The starting design is an antibody Fv whose heavy chain (HC) and light chain (LC) sit mainly against loops of a plasmid stabilization protein from Geoalkalibacter subterraneus.

Target sequence: MAHRIVWSPQALSDVEGIAEYIEQDSPFYARTVVARIVAATRNLVQFPMTGRVVPEMRDFAFREVFAFNYRIIYQVEETVVTIVAVVHGKRLLDTGCDE

Starting design: VH: QVQLQQSDAELVKPGASVKISCKASGYTSTIKLMHWVKQKPEQGLEWIGYINLNNGRAKYNEKFKGKATLTADKSSSTAYMQLNSLTSEDSAVYFCKMRGSRYWGQGTTLTVSS VL: DIVMTQSQKFMSTSLGNRVSVTCKASQNIGDSVAWFQQKPGQSPKTLIYSEGNDYSGVPDRFTGSGSGTDFTLTINNVQSEDLAEYFCQQYEQSPLTFGGGTKLEIK

Predicted starting complex, target first:
């Protein structure tokens, strides 16, 4: 059974922010980056386990794929893939790890 | 600092059900996956499943489907595991562990005695 | 299911020595390995992940290494408090699976 893709409000805001930032220099490149991000998430409908485990999360349920230098972070559930965040590859996620 | 407090040890008869609790406090993450693990003295550790404390959705090890039911109370940050149709094979120590936490709960010893 | 194998059930060493606890996965799991320490009569504690230690309460003498299928927990300068059982665990895919454990004795 194929998974359904759901976008979190945070992930939608992330993509909008990325597009707005890039548009300042190149509207064409902004459209290209957004298109690549969206295309990468479509593959998760059939292949939700294709991304690697998010290193900061250390849990099989949280995985990531890349579009250019952007990390597309998602949670895999039984029938749903939720896009949780889209962040630049040098940025670390706040995982809430306890010491 | 995350703290996980489990309910007290249980002594129950075969065929009964039991509900073990695990209350989480002191964590800062919005991602709250509570894992459950079974340990028997002469056997290793077995993963039972997890539950997301925010939305109540669970994932189970296939081996424990039908045996274990995971639920959560978001307002109290408490996870519950119900074990049904108990047999001597269910006698074990059961641990909860939050994703990202170094520390596990203290364990709940379940003894199923005829 | 991914089988995690710890071929040595028991290890014995002296204070100050270096020991290596090994773990083998039945398939490639990248670096998705965690190590747990369980002292007698206690709950397990997460000790270290595949590439390092993010927890302040874990001594620097514990290190993890390996990728793919072969993984090692190294304990340098073994101390008396290291008397414990050590388990590896993969978190690459469901179900999470654990190695059978390695009990470390200290003379």
């Amino acid at each position: 059974m194929a998974h359904r893709i759901v976008w979190s409000p945070q992930a939608l805001s992330d993509v909008e922010g990325i597009a707005e930032y890039i548009e300042q220099d190149s509207p064409f490149y902004a459209r290209t980056v957004v298109a690549r991000i969206v295309a990468a998430t479509r593959n998760l409908v059939q292949f939700p386990m294709t991304g690697r485990v998010v290193p900061e999360m250390r849990d099989f349920a949280f995985r990531e794929v890349f579009a250019f230098n952007y990390r597309i972070i998602y949670q895999v559930e039984e029938t749903v893939v939720t896009i949780v965040a889209v962040v630049h590859g040098k940025r670390l996620l706040d995982t809430g790890c306890d010491e | 600092q995350v703290q996980l407090q489990q309910s007290d040890a249980e002594l129950v008869k075969p065929g009964a059900s039991v509900k073990i609790s695990c209350k989480a406090s002191g964590y800062t993450s919005t991602i709250k996956l509570m894992h459950w693990v079974k340990q028997k003295p002469e056997q290793g550790l077995e993963w039972i499943g997890y539950i997301n404390l925010n939305n109540g959705r669970a994932k189970y090890n296939e081996k424990f489907k039908g045996k274990a039911t995971l639920t959560a109370d978001k307002s109290s940050s408490t996870a519950y595991m119900q074990l049904n149709s108990l047999t001597s094979e269910d006698s074990a120590v059961y641990f909860c562990k939050m994703r990202g936490s170094r520390y596990w709960g203290q364990g709940t010893t379940l003894t199923v005695s005829s | 299911d991914i089988v995690m194998t710890q071929s040595q059930k028991f290890m014995s060493t002296s204070l100050g020595n270096r020991v290596s606890v090994t773990c083998k996965a039945s398939q490639n799991i990248g670096d998705s390995v965690a190590w747990f320490q369980q002292k007698p009569g206690q709950s397990p504690k997460t000790l270290i992940y595949s590439e390092g230690n993010d927890y302040s309460g874990v001594p620097d003498r514990f290190t993890g290494s390996g990728s793919g299928t072969d993984f090692t927990l190294t304990i340098n300068n073994v101390q008396s408090e290291d008397l414990a059982e050590y388990f590896c665990q993969q978190y690459e895919q469901s179900p999470l699976t654990f190695g059978g454990g390695t009990k470390l004795e200290i003379k």

All structures and binding changes described here are computational predictions, not laboratory measurements. Numbering is sequential along each chain, and residues without an HC or LC label belong to the target.

The interface centres on the target stretch from Met57 to Arg63. Phe60 is surrounded by HC Trp47, HC Tyr50, HC Lys59, LC Ser94 and LC Leu96, and its backbone hydrogen-bonds to that of LC Tyr91. HC Ile31 and HC Leu33 cover Phe62, and HC His35 hydrogen-bonds to Asp59. Salt bridges join LC Asp54 to Arg58 and LC Glu92 to Arg63. Farther out, the second HC loop meets Glu77 and Glu78, and both chains touch the target's tail, Thr95 to Glu99.

The first mutant changes HC Thr28 to Ser and HC Gly100 to Asp, and predicted affinity falls sharply. In the starting design, the threonine grazes Gly96 and the glycine makes a backbone-to-backbone hydrogen bond with Asp98. The mutant cannot be placed reliably on the target. A carboxylate beside the acidic tail may be repelled, or the loop may need glycine's flexibility, but neither substitution is tested alone. The starting design remains the incumbent, meaning the best design so far.

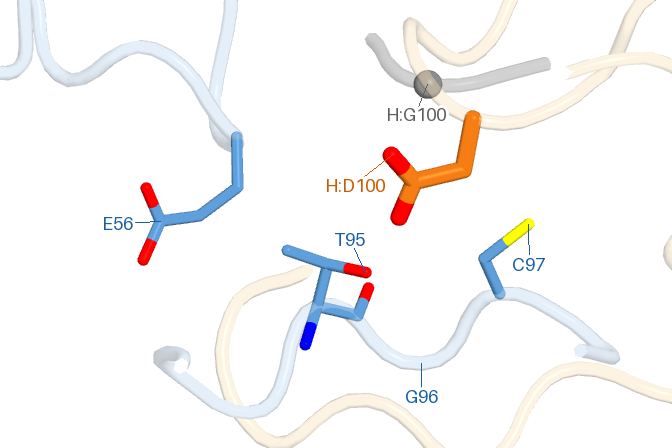
HC Gly100 to Asp beside target Glu56, Thr95, Gly96 and Cys97, with the old side chain gray, the new one orange and target residues blue, as in all close-ups. Only one of the repeated predictions is pictured each time, with dashes for its possible hydrogen bonds; only those that persist from model to model count as bonds in the text.

In this binder, combining HC Arg99 to Ile, LC Gln93 to Ser and LC Ser94 to Ala boosts predicted binding. The arginine hydrogen-bonds to the backbones of Met57 and Thr95, whereas the isoleucine rests against Asp59 and Phe62. Both LC positions keep their contact with Phe60, while HC Val2 and LC Ser56 lose contacts with the tail. More nonpolar surface around the target's phenylalanines plausibly outweighs the lost hydrogen bonds, although the credit cannot be divided. All three substitutions are carried forward.

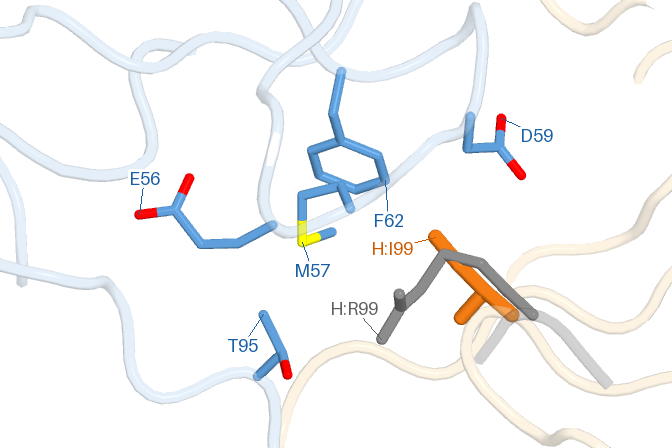
HC Arg99 to Ile among target Glu56, Met57, Asp59, Phe62 and Thr95.

For the binder in complex with the target, LC Leu96 to His is predicted to be a strongly affinity-reducing change. The leucine lies against Phe60, and with histidine no dependable binding arrangement emerges. A rigid, polar ring probably makes a poor lining for this largely hydrophobic pocket. The incumbent keeps its leucine.

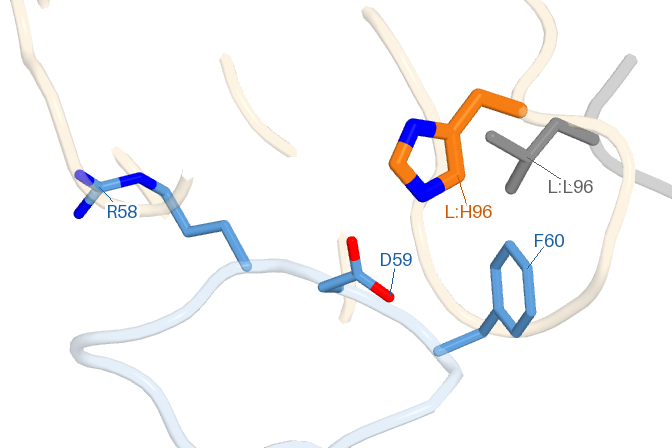
LC Leu96 to His beside target Arg58, Asp59 and Phe60.

The computed binding verdict on HC Asn55 to Ser, HC Ser101 to Asp and LC Tyr49 to Gly together is much worsened. In the incumbent, the asparagine brushes Glu77, the serine has no consistent partner and the tyrosine leans on Arg58. The mutant's placement is uncertain. Removing the ring that supports Arg58 is a likely cause, and added negative charge may also suit this acidic site poorly. None of these substitutions is kept.

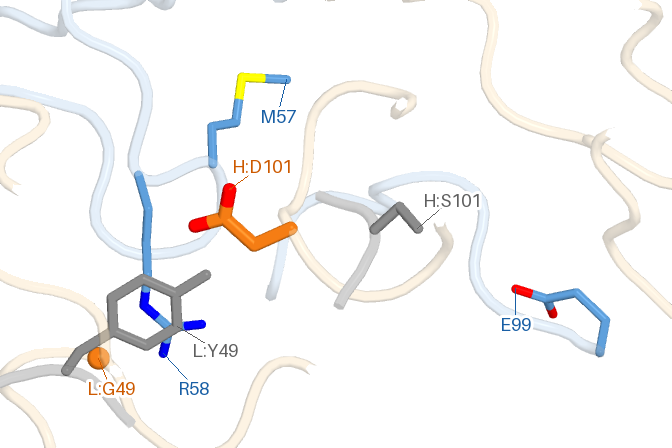
LC Tyr49 to Gly and HC Ser101 to Asp with target Met57, Arg58 and Glu99.

With LC Glu92 to Lys in place, the binder is expected to underperform the incumbent. The backbone hydrogen bond to Arg63 survives, but the salt bridge gives way to two neighbouring positive charges. Elsewhere, HC Ile99 gains contact with Met57 and HC Ser29 loses contact with Gly96. Charge reversal is the simplest explanation for the decline, and the glutamate stays.

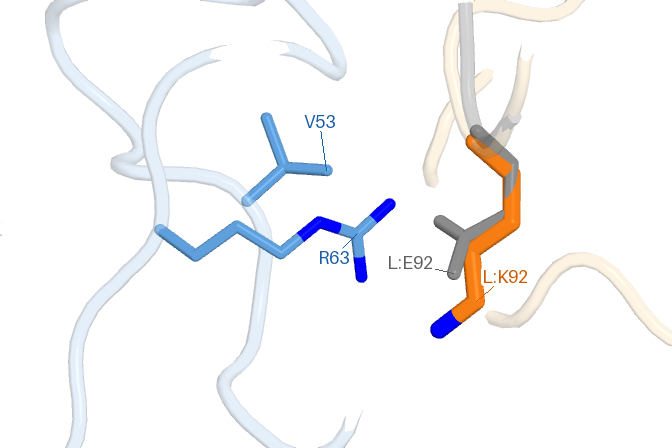
LC Glu92 to Lys beside target Val53 and Arg63.

When the binder is modified through HC Leu33 to Gly, HC Ser101 to Pro and HC Tyr103 to Pro, its modelled affinity drops steeply. The incumbent's leucine covers Phe62 and its tyrosine meets Glu99, while the serine makes no lasting contact. The mutant yields no trustworthy complex. Glycine would strip away hydrophobic cover, and two prolines could distort the third HC loop, so several causes are possible. The incumbent stands.

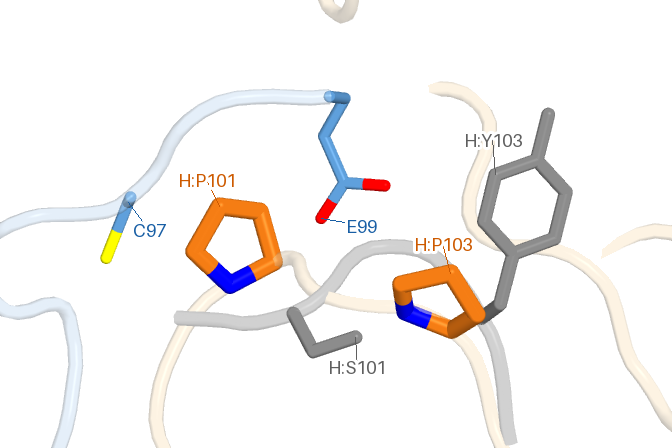
HC Ser101 to Pro and HC Tyr103 to Pro, overlaid on the incumbent's pose, with target Cys97 and Glu99.

Pairing HC Asn55 to Asp with LC Ala94 to Gly greatly reduces predicted binding. The aspartate loses the asparagine's faint contact with Glu77, and the glycine only skims Phe60, where alanine sits snugly. The binder also shifts: HC Tyr50 leaves Phe60, and HC Ser29 moves its hydrogen bond from the backbone of Thr95 to that of Asp94. A loosened Phe60 pocket may be responsible, as may repulsion between the new aspartate and Glu77. The pair is discarded.

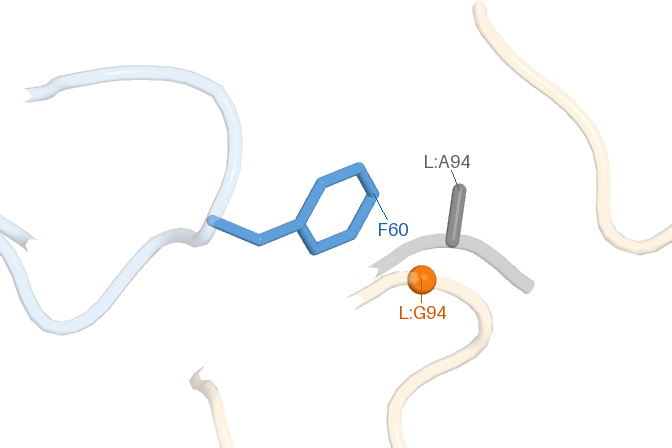
LC Ala94 to Gly next to target Phe60.

In the modelled complex, HC Arg57 to Leu with LC Ser32 to Val is an affinity-reducing change. The arginine forms a salt bridge with Glu77, which the leucine hardly reaches. Valine fits more closely against Val53 than serine does, but LC Tyr91 loses its backbone hydrogen bond with Phe60. The mutant seems to surrender polar interactions for too little in return, though each substitution's share is unknown. Neither is retained.

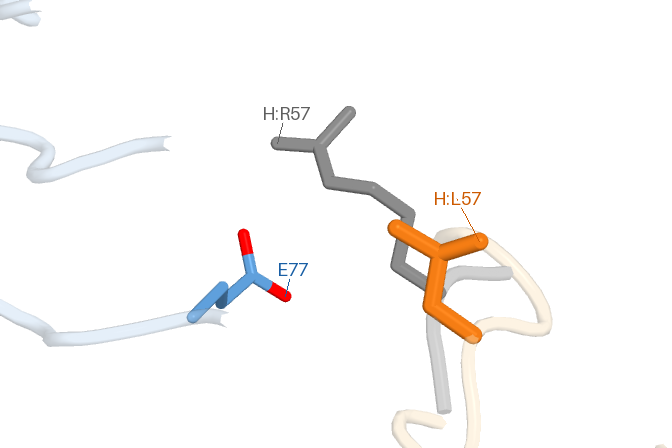
HC Arg57 to Leu next to target Glu77.

For HC His35 to Arg, the verdict is far weaker predicted binding. The histidine hydrogen-bonds to Asp59, and the mutant has no well-defined position on the target. Arginine could in principle pair with aspartate, but it is probably too long for this site near the junction of the two chains. The histidine remains.

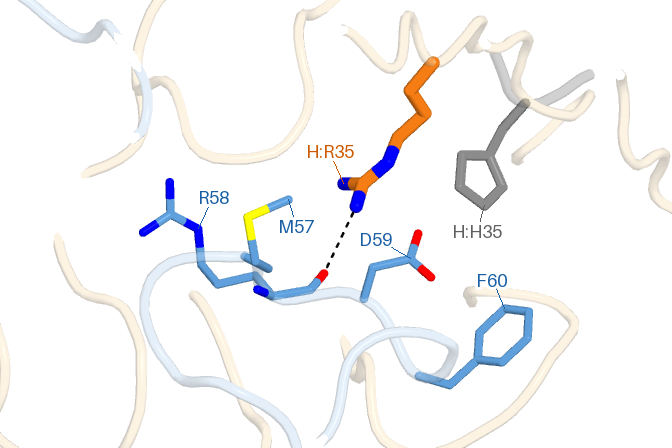
HC His35 to Arg with target Met57, Arg58, Asp59 and Phe60.

With HC Asn52 to Asp in place, the binder is predicted to outbind the incumbent. The asparagine only brushes Gln75, whereas the aspartate hydrogen-bonds to it, and nearby HC Asn55 gains a hydrogen bond to Glu77. A carboxylate is a strong acceptor of about the same size as the amide, and the new bonds apparently outweigh its closeness to the like-charged Glu77. This mutant becomes the incumbent.

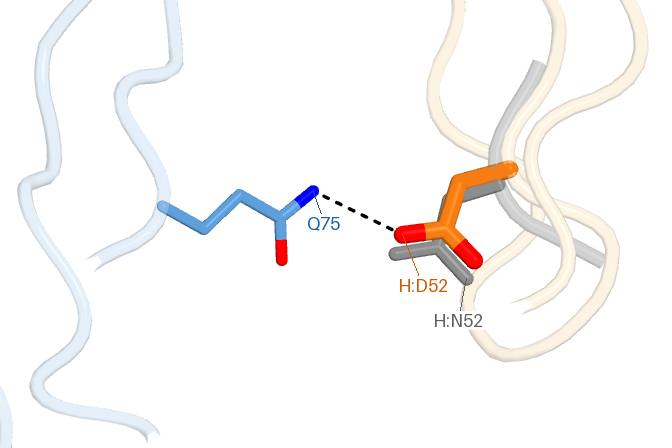
HC Asn52 to Asp next to target Gln75.

The binder is next modified through LC Ser32 to Asn, and its computed affinity holds about steady. Asparagine settles against Val53, which serine scarcely contacts. A polar amide probably gains little from meeting a nonpolar side chain, and the incumbent keeps its serine.

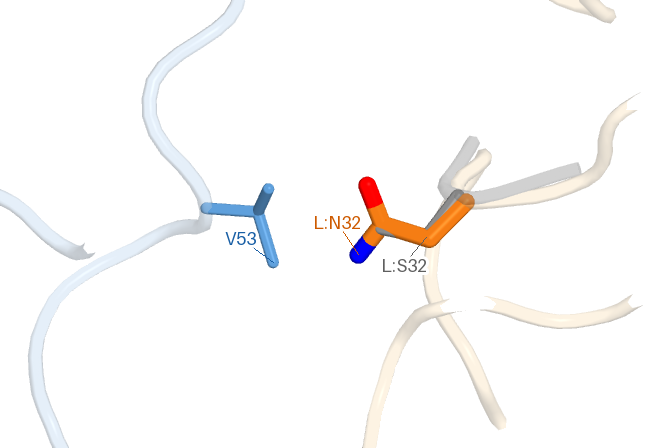
LC Ser32 to Asn next to target Val53.

In this binder, HC Arg57 to Phe together with LC Tyr55 to Trp severely reduces modelled binding. The phenylalanine lies along Glu77 and Glu78 but offers no polar bond in place of the salt bridge to Glu77. The tryptophan contacts Asp98, whereas the tyrosine contacts Glu99. An uncompensated salt bridge and extra bulk at the tail may both matter, although the contacts do not fully explain so large a drop. The incumbent is unchanged.

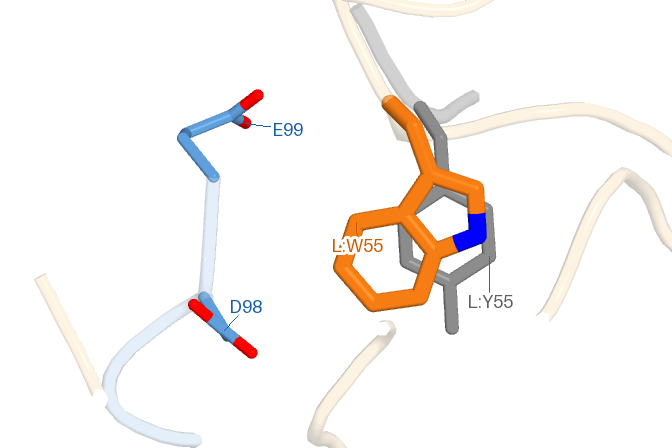
LC Tyr55 to Trp beside target Asp98 and Glu99.

For the binder in complex with the target, HC Arg57 to Tyr with LC Glu51 to Asp is computed to be an affinity-enhancing change. The tyrosine gives up the Glu77 salt bridge but lies along Glu77 and Glu78 and, unlike phenylalanine, hydrogen-bonds to the Glu78 backbone. The aspartate forms a salt bridge with Arg58, where the longer glutamate has no consistent contact. The backbones of LC Ser56 and LC Gly57 gain hydrogen bonds to Glu99, while HC Lys59 loses its salt bridge with Glu78. Either substitution could drive the gain, and both are carried forward.

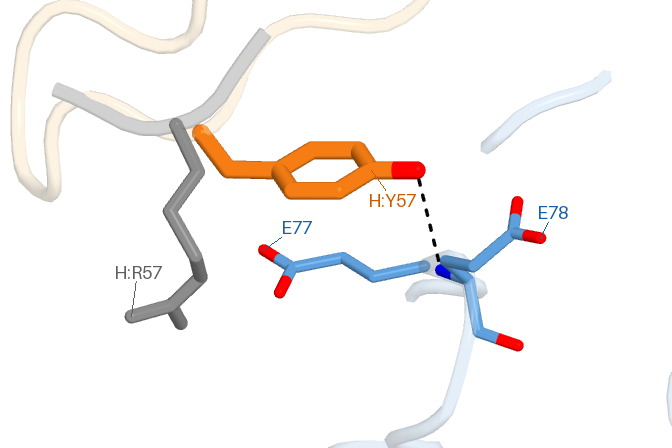
HC Arg57 to Tyr beside target Glu77 and Glu78.

The predicted binding verdict on HC Leu33 to Met, LC Tyr91 to Leu and LC Ser93 to Arg is greatly worsened. In the incumbent, the leucine meets Phe62, the serine grazes Phe60, and the tyrosine spans Val53 and Arg58 while bonding to the Phe60 backbone. No reliable complex is obtained for the mutant. Losing the tyrosine's broad ring is a plausible cause, but the other substitutions cannot be ruled out. All three are dropped.

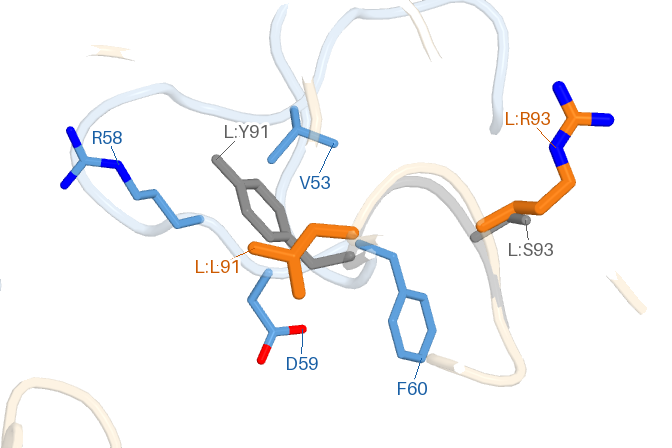
LC Tyr91 to Leu and LC Ser93 to Arg, overlaid on the incumbent's pose, with target Val53, Arg58, Asp59 and Phe60.

With HC Ile31 to Tyr, LC Tyr55 to His and LC Glu92 to Met in place, the binder is expected to roughly match the incumbent. The new tyrosine keeps the isoleucine's contacts with Met57 and Phe62 and extends to Val84 and Leu93. The histidine leaves Glu99 and only skims Asp98, and LC Gly57 loses its hydrogen bond to Glu99. The methionine preserves the backbone bond to Arg63 but not the salt bridge. Gains and losses may cancel, and the incumbent is retained.

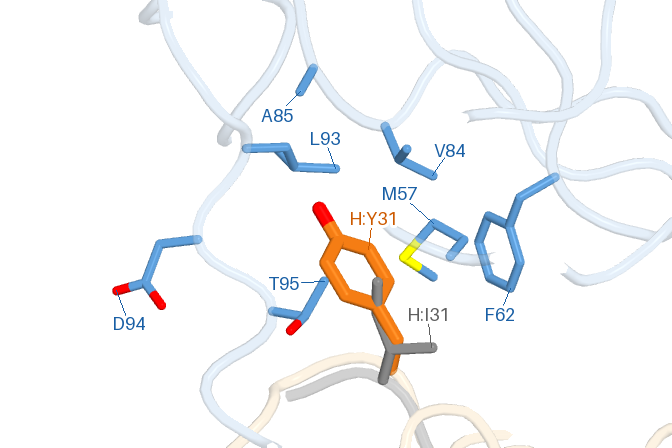
HC Ile31 to Tyr among target Met57, Phe62, Val84, Leu93 and neighbouring residues.

The best design overall carries HC Asn52 to Asp, HC Arg57 to Tyr, HC Arg99 to Ile, LC Glu51 to Asp, LC Gln93 to Ser and LC Ser94 to Ala. It is predicted to bind far better than the starting design, and its interface is modelled with confidence.

Final design: VH: QVQLQQSDAELVKPGASVKISCKASGYTSTIKLMHWVKQKPEQGLEWIGYIDLNNGYAKYNEKFKGKATLTADKSSSTAYMQLNSLTSEDSAVYFCKMIGSRYWGQGTTLTVSS VL: DIVMTQSQKFMSTSLGNRVSVTCKASQNIGDSVAWFQQKPGQSPKTLIYSDGNDYSGVPDRFTGSGSGTDFTLTINNVQSEDLAEYFCQQYESAPLTFGGGTKLEIK

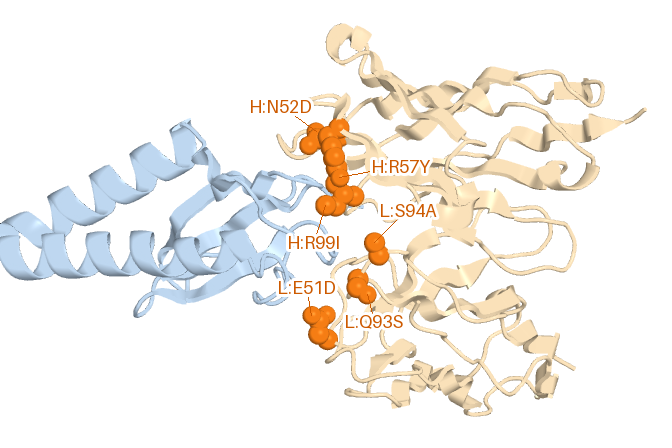
The whole final complex, with the target pale blue, the binder pale orange and side chains that differ from the start as orange spheres.

Against this target, the predictions favor close nonpolar cover for Met57, Phe60 and Phe62. HC Trp47, HC Tyr50, LC Ala94 and LC Leu96 enclose Phe60, while HC Ile31, HC Leu33 and HC Ile99 cover the Met57 and Phe62 patch. Around this core, they favor aromatic rings (LC Tyr49, LC Tyr91) and carboxylates (LC Asp51, LC Asp54) for Arg58, an acid (LC Glu92) for Arg63, and a compact hydrogen-bonding partner (HC His35) for Asp59. Toward Gln75, Glu77 and Glu78, hydrogen bonds from HC Asp52, HC Asn55 and HC Tyr57 appear to serve well even without opposite charges.

The evidence is firmest for HC His35, HC Asp52, LC Glu92 and LC Leu96, each tested by a single substitution; the other preferences rest on combined changes or on contacts alone. The predictions disfavor a polar ring in place of LC Leu96, a long side chain in place of HC His35 and a positive charge facing Arg63. More tentatively, they argue against cutting contact residues back to glycine and against adding aspartate or proline to the third HC loop.